# Antibody variants against an ESAT-6-like protein

Target, an ESAT-6-like protein from Bacillota: MAYFQVTSSDLRSKAGRLSDLNSQFKARASQLGEQETSLCSMWEGQAKDAFHQAFLRDRQQMDAFILLIERYIQALLEIANRYEQAENRNREIAAARKY

Starting antibody Fv, numbered sequentially along each chain: VH: QVQLQQSGPRLVRPSQTLSLTCAISGDSITSRPIAWSWIRQSPSRGLEWLGRTQYKSRWNNDYAVSVKSRITVNPDTSRNQFTLQLNSVTPEDTALYYCARSNMLKFAIDIWGQGTLVTVSS VL: QSALTQPASVSGSPGQSITISCTGTSSEVGSLGTVSWYQQHPDKAPKVLLYEVSKRPSGVSSRFSGSKSGNTASLTISGLQAEDQADYHCSSLTSNLIEVFGGGTKLTVL

Computed backbone of the complex, before any changes:
């Protein structure tokens, strides 16, 4: 099994990529909302009302997921800070055997 | 101990720009998972969050919908401070303004500045 | 307009327990665990009491507790004391990373 050491820079880079992807997902969810509003303006009746209510529930789930991913991003940023502090403190003498 | 010290004018005329500064001691403006926020409080409305800035891989800003077209929150790493700029103010912007430190992992505001009462009046 | 609904005032006698409610939508409260509570004495900045619905920061009395059911979060203060007389504010972080506050609740200790 290959050994490698995770750096604070690697964690920050991954957090940044996740932040960009989460922003893209948020933008797409907003675009879906706009299209659903446009679609619903074109018809009336019980079928339209049922479709709209289902979409609202799905949109709320998308919103909850966006925030859960944000929590994950913030956790990664905190872990990266802890790694940075350890890297600074023990860089020259942290030759602990791995493997 | 982390402290936030506010400064800026207390009287601003309508249509002008409100600018406030928050100096940070005991912490770095780039600390993670920390964000730096502005909140205001008016006698009639209670607390109102205005916006924040946070250093992730780059500076990220989030603003309240009600002020998004008029607000900028600017970090200044060299002075370890951040500013609020609110353009085109009206008397409805009269409030007690707080800068604050937000923990973005806990989603809580854990440190508040002393507050600056800003009056918008001719 | 505040996005979260709180009662304007509540009152209680020393030693009693009181509860302050904070109601929003599913996207503000019900599906999220981001509710925080702040205590504010007159002429003072707010101070965090609870975060993530029920967690207490160091230095906050265990008399303060929180819960959530459906779209309503609750702050409960047990063993009410004179110094608990203050304004209480709830807040939540939404998925757009927008923070929202309740209108605030004035607690009077009789």
């Amino acid at each position: 099994m290959a050994y490698f050491q995770v750096t604070s820079s690697d964690l920050r880079s991954k957090a940044g990529r996740l932040s960009d992807l989460n922003s893209q997902f948020k933008a797409r969810a907003s675009q879906l909302g706009e299209q659903e509003t446009s679609l619903c303006s074109m018809w009336e009746g019980q079928a339209k009302d049922a479709f709209h209510q289902a979409f609202l529930r799905d949109r709320q789930q998308m919103d909850a997921f966006i925030l859960l991913i944000e929590r994950y991003i913030q956790a990664l940023l905190e872990i990266a800070n802890r790694y940075e502090q350890a890297e600074n403190r023990n860089r020259e003498i942290a030759a602990a055997r791995k493997y | 101990q982390v402290q936030l010290q506010q400064s800026g004018p207390r009287l601003v005329r309508p249509s002008q720009t409100l600018s406030l500064t928050c100096a940070i001691s005991g912490d770095s403006i780039t600390s993670r998972p920390i964000a730096w926020s502005w909140i205001r409080q008016s006698p009639s409305r209670g607390l109102e969050w205005l916006g924040r800035t946070q250093y992730k891989s780059r500076w990220n800003n989030d603003y309240a919908v009600s002020v998004k077209s008029r607000i900028t929150v600017n970090p200044d790493t060299s002075r370890n401070q951040f500013t609020l700029q609110l353009n085109s103010v009206t008397p409805e912007d009269t409030a007690l303004y707080y800068c604050a430190r937000s923990n973005m992992l806990k989603f809580a505001i854990d440190i508040w500045g002393q507050g600056t009462l800003v009056t918008v009046s001719s | 307009q505040s996005a979260l609904t709180q009662p304007a005032s509540v009152s209680g006698s020393p030693g009693q327990s009181i509860t302050i409610s904070c109601t929003g939508t599913s996207s503000e409260v019900g599906s999220l665990g981001t509710v925080s509570w702040y205590q504010q004495h007159p002429d003072k900045a707010p101070k965090v009491l609870l975060y993530e619905v029920s967690k207490r920061p160091s230095g906050v009395s265990s008399r303060f507790s929180g819960s959530k059911s459906g779209n309503t979060a609750s702050l409960t203060i047990s063993g009410l004391q004179a110094e608990d007389q203050a304004d209480y504010h709830c807040s939540s972080l939404t998925s757009n990373l927008i923070e929202v506050f309740g209108g605030g609740t004035k607690l009077t200790v009789l």

Every structure, gain, loss and neutral effect described here is computed rather than measured.

## The heavy-chain and light-chain CDR3 loops

Q: If I introduce phenylalanine in place of heavy-chain Met104 and methionine in place of heavy-chain Phe107, does predicted binding go down?

A: Yes, it drops. In the parent sequence, meaning the best design so far, Met104 rests against target Gln74, and Phe107 against target Leu67 and Arg71. The variant cannot be placed reliably on the target, so contacts cannot explain the loss.

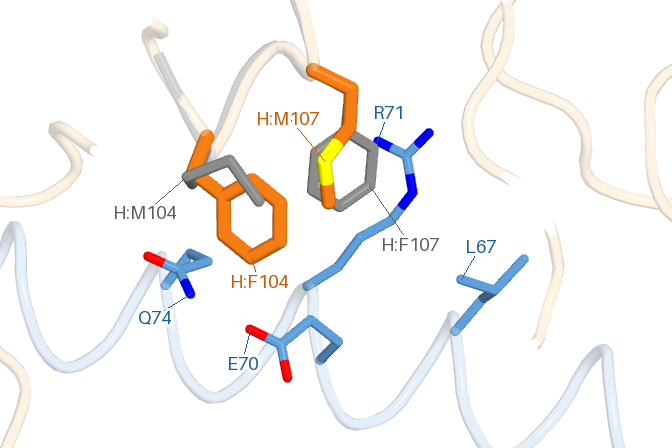
Phenylalanine in place of heavy-chain Met104 and methionine in place of Phe107, with old side chains gray, new ones orange, and target Leu67, Glu70, Arg71 and Gln74 blue. Here and below, any dashes link polar atoms that lie close in one sampled model; the text goes by what most predictions agree on, which may be fewer bonds.

Q: Does tyrosine in place of light-chain Leu97 weaken the modelled interaction?

A: Yes, it weakens it. Leu97 lies against target Glu70, while the tyrosine variant yields no trustworthy bound structure. The larger ring may fit poorly here.

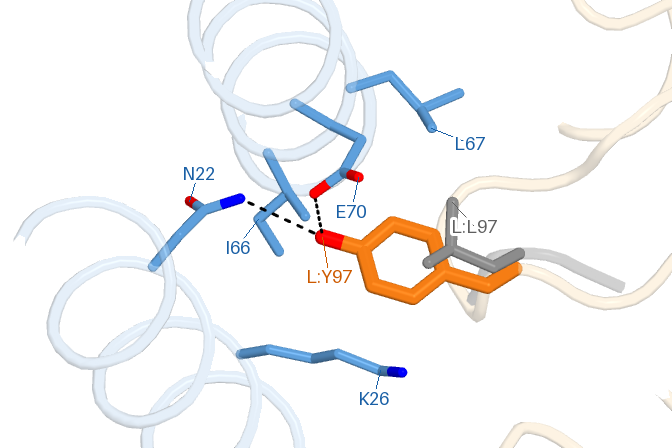
Tyrosine in place of light-chain Leu97, with target Ile66, Leu67 and Glu70.

## The edges of the interface

Q: Compare the parent sequence with a variant carrying aspartate in place of heavy-chain Arg58 and isoleucine in place of light-chain Ser31: which is predicted to bind more tightly?

A: The variant, and both substitutions carry forward. Ser31 only grazes target Ala64, whereas Ile31 packs against target Gln60 and Ala64. Arg58 brushes target Asp20, and Asp58 has no lasting contact. Elsewhere, heavy-chain Pro33 meets target Gln74, and heavy-chain Leu105 gains a backbone hydrogen bond to target Arg71. Added nonpolar packing may help, but neither substitution is isolated.

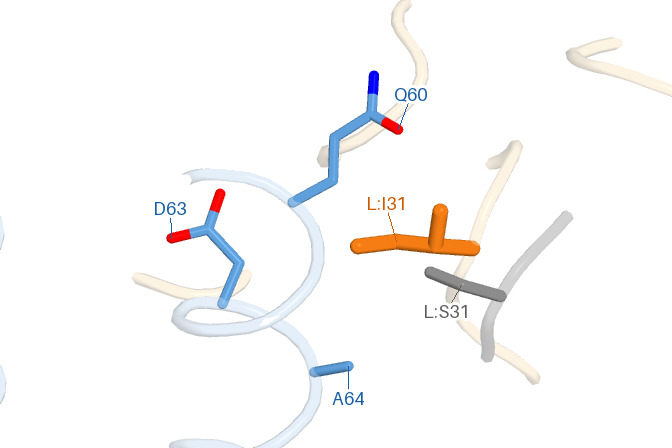
Isoleucine in place of light-chain Ser31, with target Gln60, Asp63 and Ala64.

Q: If I introduce glutamate in place of light-chain Asn96, does predicted binding go down?

A: No, it goes up, and Glu96 joins the parent sequence. The backbone hydrogen bond to target Lys26 remains, and the new carboxylate forms a salt bridge with target Arg59. That pairing, unavailable to neutral asparagine, probably explains the gain.

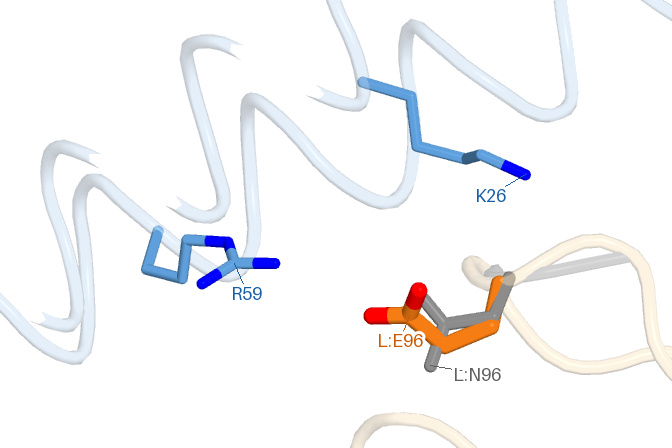
Glutamate in place of light-chain Asn96, with target Lys26 and Arg59.

Q: Does aspartate in place of heavy-chain Arg32, with valine in place of light-chain Leu93, weaken the modelled interaction?

A: Yes, it weakens it greatly. Asp32 turns a like-charge encounter with target Arg12 into a salt bridge and still touches target Leu77. However, the shorter Val93 loses target Leu67, and light-chain Glu96 loses its bonds to target Lys26 and Arg59. These losses may outweigh the new charge pair.

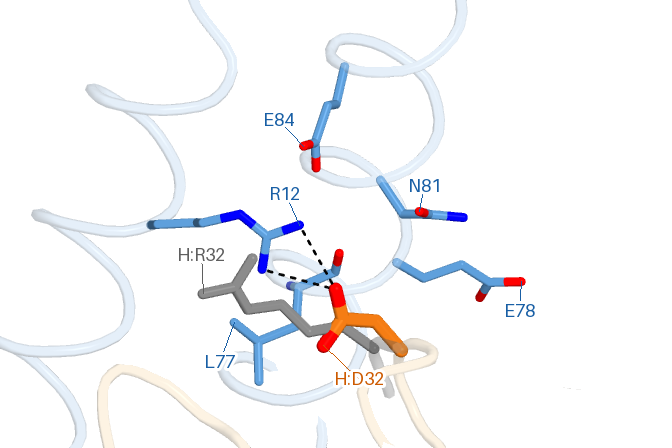
Aspartate in place of heavy-chain Arg32, with target Arg12 and Leu77.

## Around target Glu70 and Gln74

Q: Which is predicted to bind more tightly, the parent sequence or a variant with methionine in place of heavy-chain Lys56 and glutamate in place of light-chain Leu97?

A: The parent sequence, by a wide margin. Its Lys56 forms a salt bridge with target Glu70, hydrogen-bonds to target Ser19 and leans on target Leu77, while Leu97 contacts target Ile66 and Glu70. The variant has no dependable bound model. Removing a positive charge and adding a negative one near target Glu70 is plausibly unfavorable.

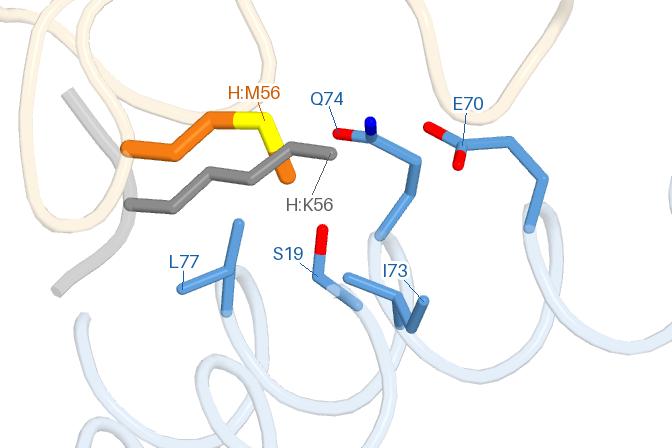
Methionine in place of heavy-chain Lys56, with target Ser19, Glu70 and Leu77.

Q: If I introduce leucine in place of heavy-chain Met104, does predicted binding go down?

A: No, it holds steady, and the parent sequence stays. Both side chains sit against target Gln74, suggesting that either medium-sized nonpolar residue serves. Light-chain Gly33 loses its backbone hydrogen bond to target Arg71 without evident cost.

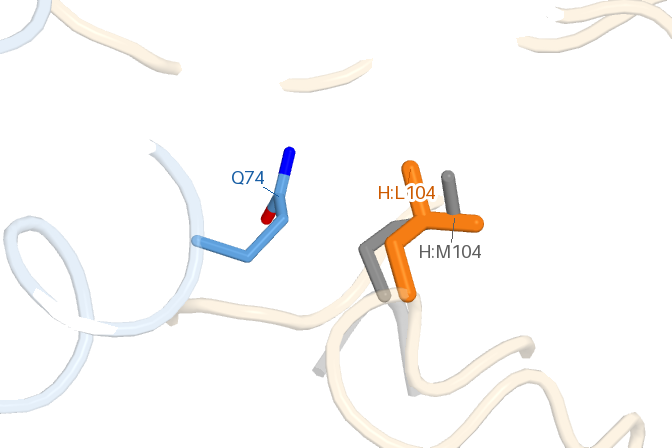
Leucine in place of heavy-chain Met104, with target Gln74.

## The light-chain face

Q: Does glutamate in place of light-chain Ser95, with aspartate in place of light-chain Glu96, weaken the modelled interaction?

A: Yes, it does. Ser95 hydrogen-bonds to target Asp63, whereas Glu95 brings a like charge beside it, despite packing there and on target Ile66. Asp96 forms a salt bridge with target Lys26 but gives up the backbone bond to it and the bridge to target Arg59. Light-chain Leu93 also loses target Leu67. Repulsion and the shorter reach of aspartate could both contribute.

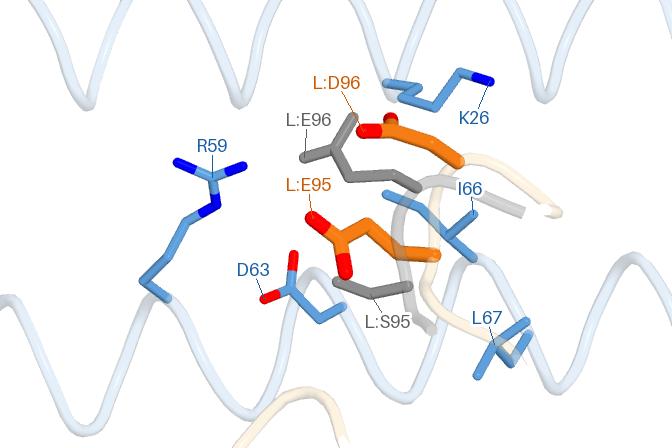
Glutamate in place of light-chain Ser95 and aspartate in place of Glu96, with target Lys26, Arg59 and Asp63.

Q: Compare isoleucine in place of light-chain Ser95 with the parent sequence: which is predicted to bind more tightly?

A: Neither; they look equivalent, so Ser95 stays. Isoleucine sacrifices the hydrogen bond to target Asp63, but nestles against target Asp63, Ile66 and Leu67 and makes a backbone hydrogen bond to target Lys26. Other contacts shift, including loss of the bridge between heavy-chain Lys56 and target Glu70. Gains and losses seem to cancel.

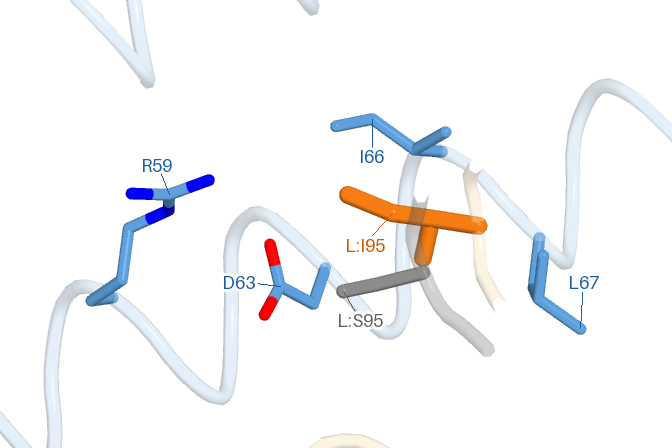
Isoleucine in place of light-chain Ser95, with target Asp63, Ile66 and Leu67.

Q: If I introduce histidine in place of light-chain Ser26, does predicted binding go down?

A: No, it stays level, and serine is retained. Histidine still touches target Gln60 but lacks serine's hydrogen bond to it, so that bond appears dispensable.

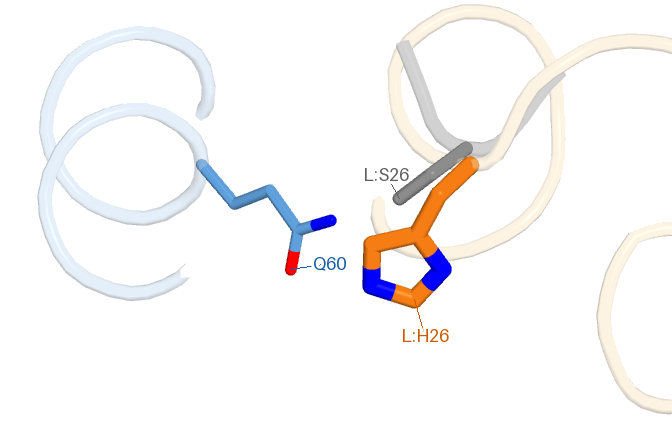
Histidine in place of light-chain Ser26, with target Gln60.

Q: Does valine in place of light-chain Ile31 weaken the modelled interaction?

A: No, it is essentially unaffected, and Ile31 stays. Valine, one carbon smaller, keeps the contact with target Gln60 and loses the one with target Ala64, which apparently matters little.

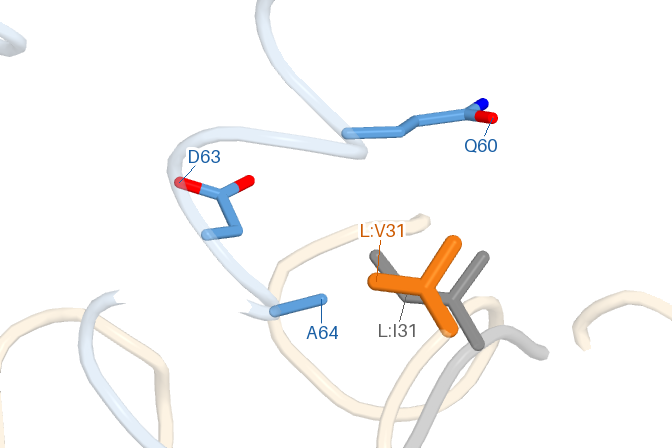
Valine in place of light-chain Ile31, with target Gln60 and Ala64.

Q: Compare valine in place of light-chain Leu97 with the parent sequence: which is predicted to bind more tightly?

A: The parent sequence. Leucine spans target Ile66 and Glu70, while valine reaches only Glu70. Since tyrosine also fares worse, this site seems to prefer leucine's length and shape.

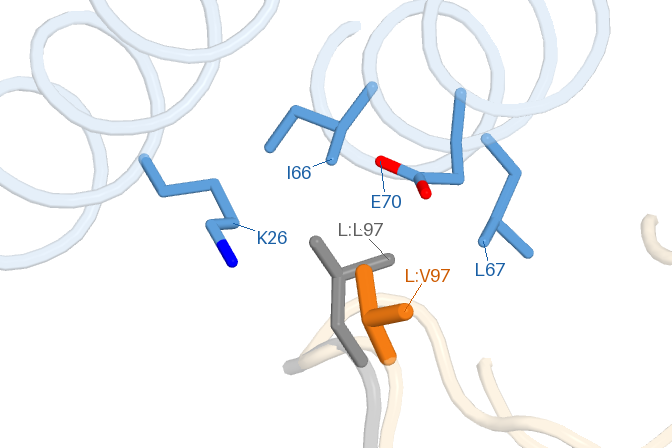
Valine in place of light-chain Leu97, with target Ile66 and Glu70.

Q: If I introduce valine in place of light-chain Leu93 and lysine in place of light-chain Ser95, does predicted binding go down?

A: Yes, it drops. Lys95 replaces the hydrogen bond to target Asp63 with a salt bridge, but also approaches the positive target Arg59. Light-chain Glu96 loses its bonds to target Lys26 and Arg59, and Val93 only skims target Leu67. Both Val93 variants lose those Glu96 bonds, though neither tests valine alone.

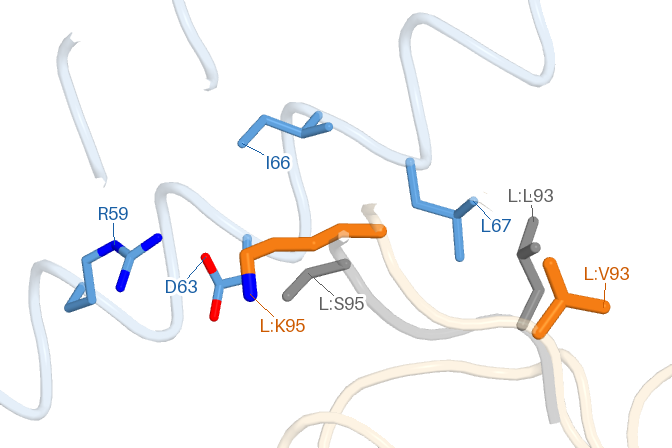
Valine in place of light-chain Leu93 and lysine in place of Ser95, with target Arg59, Asp63 and Leu67.

## The heavy-chain face

Q: Does threonine in place of heavy-chain Ser57, with glutamine in place of heavy-chain Phe107, weaken the modelled interaction?

A: No, it is about the same, and neither substitution is kept. Thr57 settles against target Arg12, which serine scarcely reaches. Phe107 covers target Glu70 and Arg71, whereas Gln107 only grazes Arg71. Light-chain Leu32 gains a backbone hydrogen bond to target Arg71, and light-chain Ile31 loses target Gln60. These effects may offset each other, or each may be small.

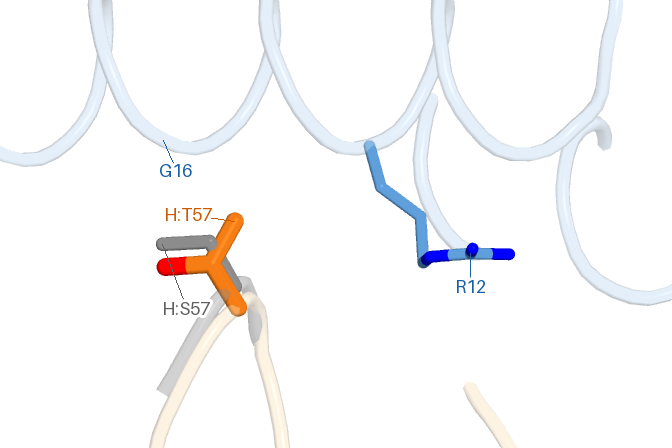
Threonine in place of heavy-chain Ser57, with target Arg12 and Gly16.

Q: Which is predicted to bind more tightly, the parent sequence or a variant with alanine in place of heavy-chain Arg32 and arginine in place of heavy-chain Asp58?

A: The variant, by a wide margin, and both substitutions carry forward. Ala32 removes the positive charge beside target Arg12, keeps contact with target Leu77, and adds packing and a backbone hydrogen bond with target Asn81. Heavy-chain Thr30 and Tyr55 gain backbone hydrogen bonds to target Arg12. The restored Arg58 forms a salt bridge with target Asp20, where Asp58 has no stable partner. Relieved repulsion may let these loops seat better, but the credit cannot be divided.

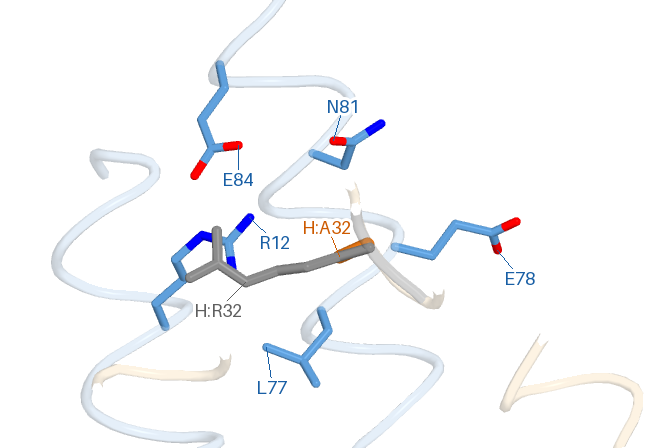
Alanine in place of heavy-chain Arg32, with target Arg12, Leu77 and Asn81.

Q: If I introduce arginine in place of heavy-chain Pro33, does predicted binding go down?

A: Yes, it drops. Proline rests on target Gln74 and Glu78, while arginine gains a salt bridge with Glu78 but leaves Gln74. Heavy-chain Ala32 loses its backbone bond to target Asn81, and heavy-chain Leu105 trades target Ala75 for Glu78. Proline's rigidity may hold the loop in a useful shape.

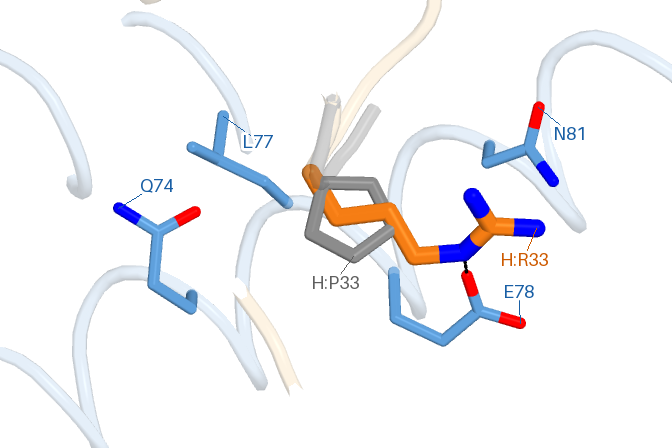
Arginine in place of heavy-chain Pro33, with target Gln74, Glu78 and Asn81.

## The whole interface

The best design in the series: VH: QVQLQQSGPRLVRPSQTLSLTCAISGDSITSAPIAWSWIRQSPSRGLEWLGRTQYKSRWNNDYAVSVKSRITVNPDTSRNQFTLQLNSVTPEDTALYYCARSNMLKFAIDIWGQGTLVTVSS VL: QSALTQPASVSGSPGQSITISCTGTSSEVGILGTVSWYQQHPDKAPKVLLYEVSKRPSGVSSRFSGSKSGNTASLTISGLQAEDQADYHCSSLTSELIEVFGGGTKLTVL

It is predicted to bind far better than the start, and its interface is modelled with confidence. It carries alanine in place of heavy-chain Arg32, isoleucine in place of light-chain Ser31 and glutamate in place of light-chain Asn96. Heavy-chain position 58 ends as it began, as arginine.

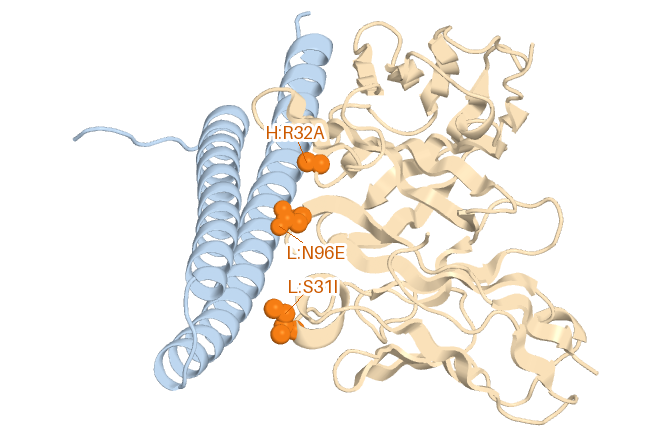
The final complex, with the target pale blue, the binder pale orange and side chains that differ from the start as orange spheres.

On the heavy chain, the predictions favor a small, neutral residue at 32 against target Leu77 and Asn81, together with arginine at 58 facing target Asp20. They also favor proline at 33 and probably lysine at 56 near target Glu70, although that lysine is only changed in a pair. Methionine or leucine suits 104, against target Gln74. Target Arg71 is held by heavy-chain Leu105 and Phe107 and light-chain Gly33 and Glu52, though the aromatic ring does not appear essential.

On the light chain, the predictions favor glutamate at 96 for target Arg59, leucine at 97 for target Ile66 and Glu70, and probably leucine at 93 for target Leu67. Isoleucine or valine serves at 31, and uncharged serine or isoleucine at 95.

They argue against a charge of either sign at light-chain 95, near target Arg59 and Asp63, though that evidence comes from paired substitutions. They also disfavor shortening light-chain Leu97 or giving it a bulky ring. Above all, a new salt bridge is not enough: the variants that gain one while losing established hydrogen bonds are all predicted to bind more weakly.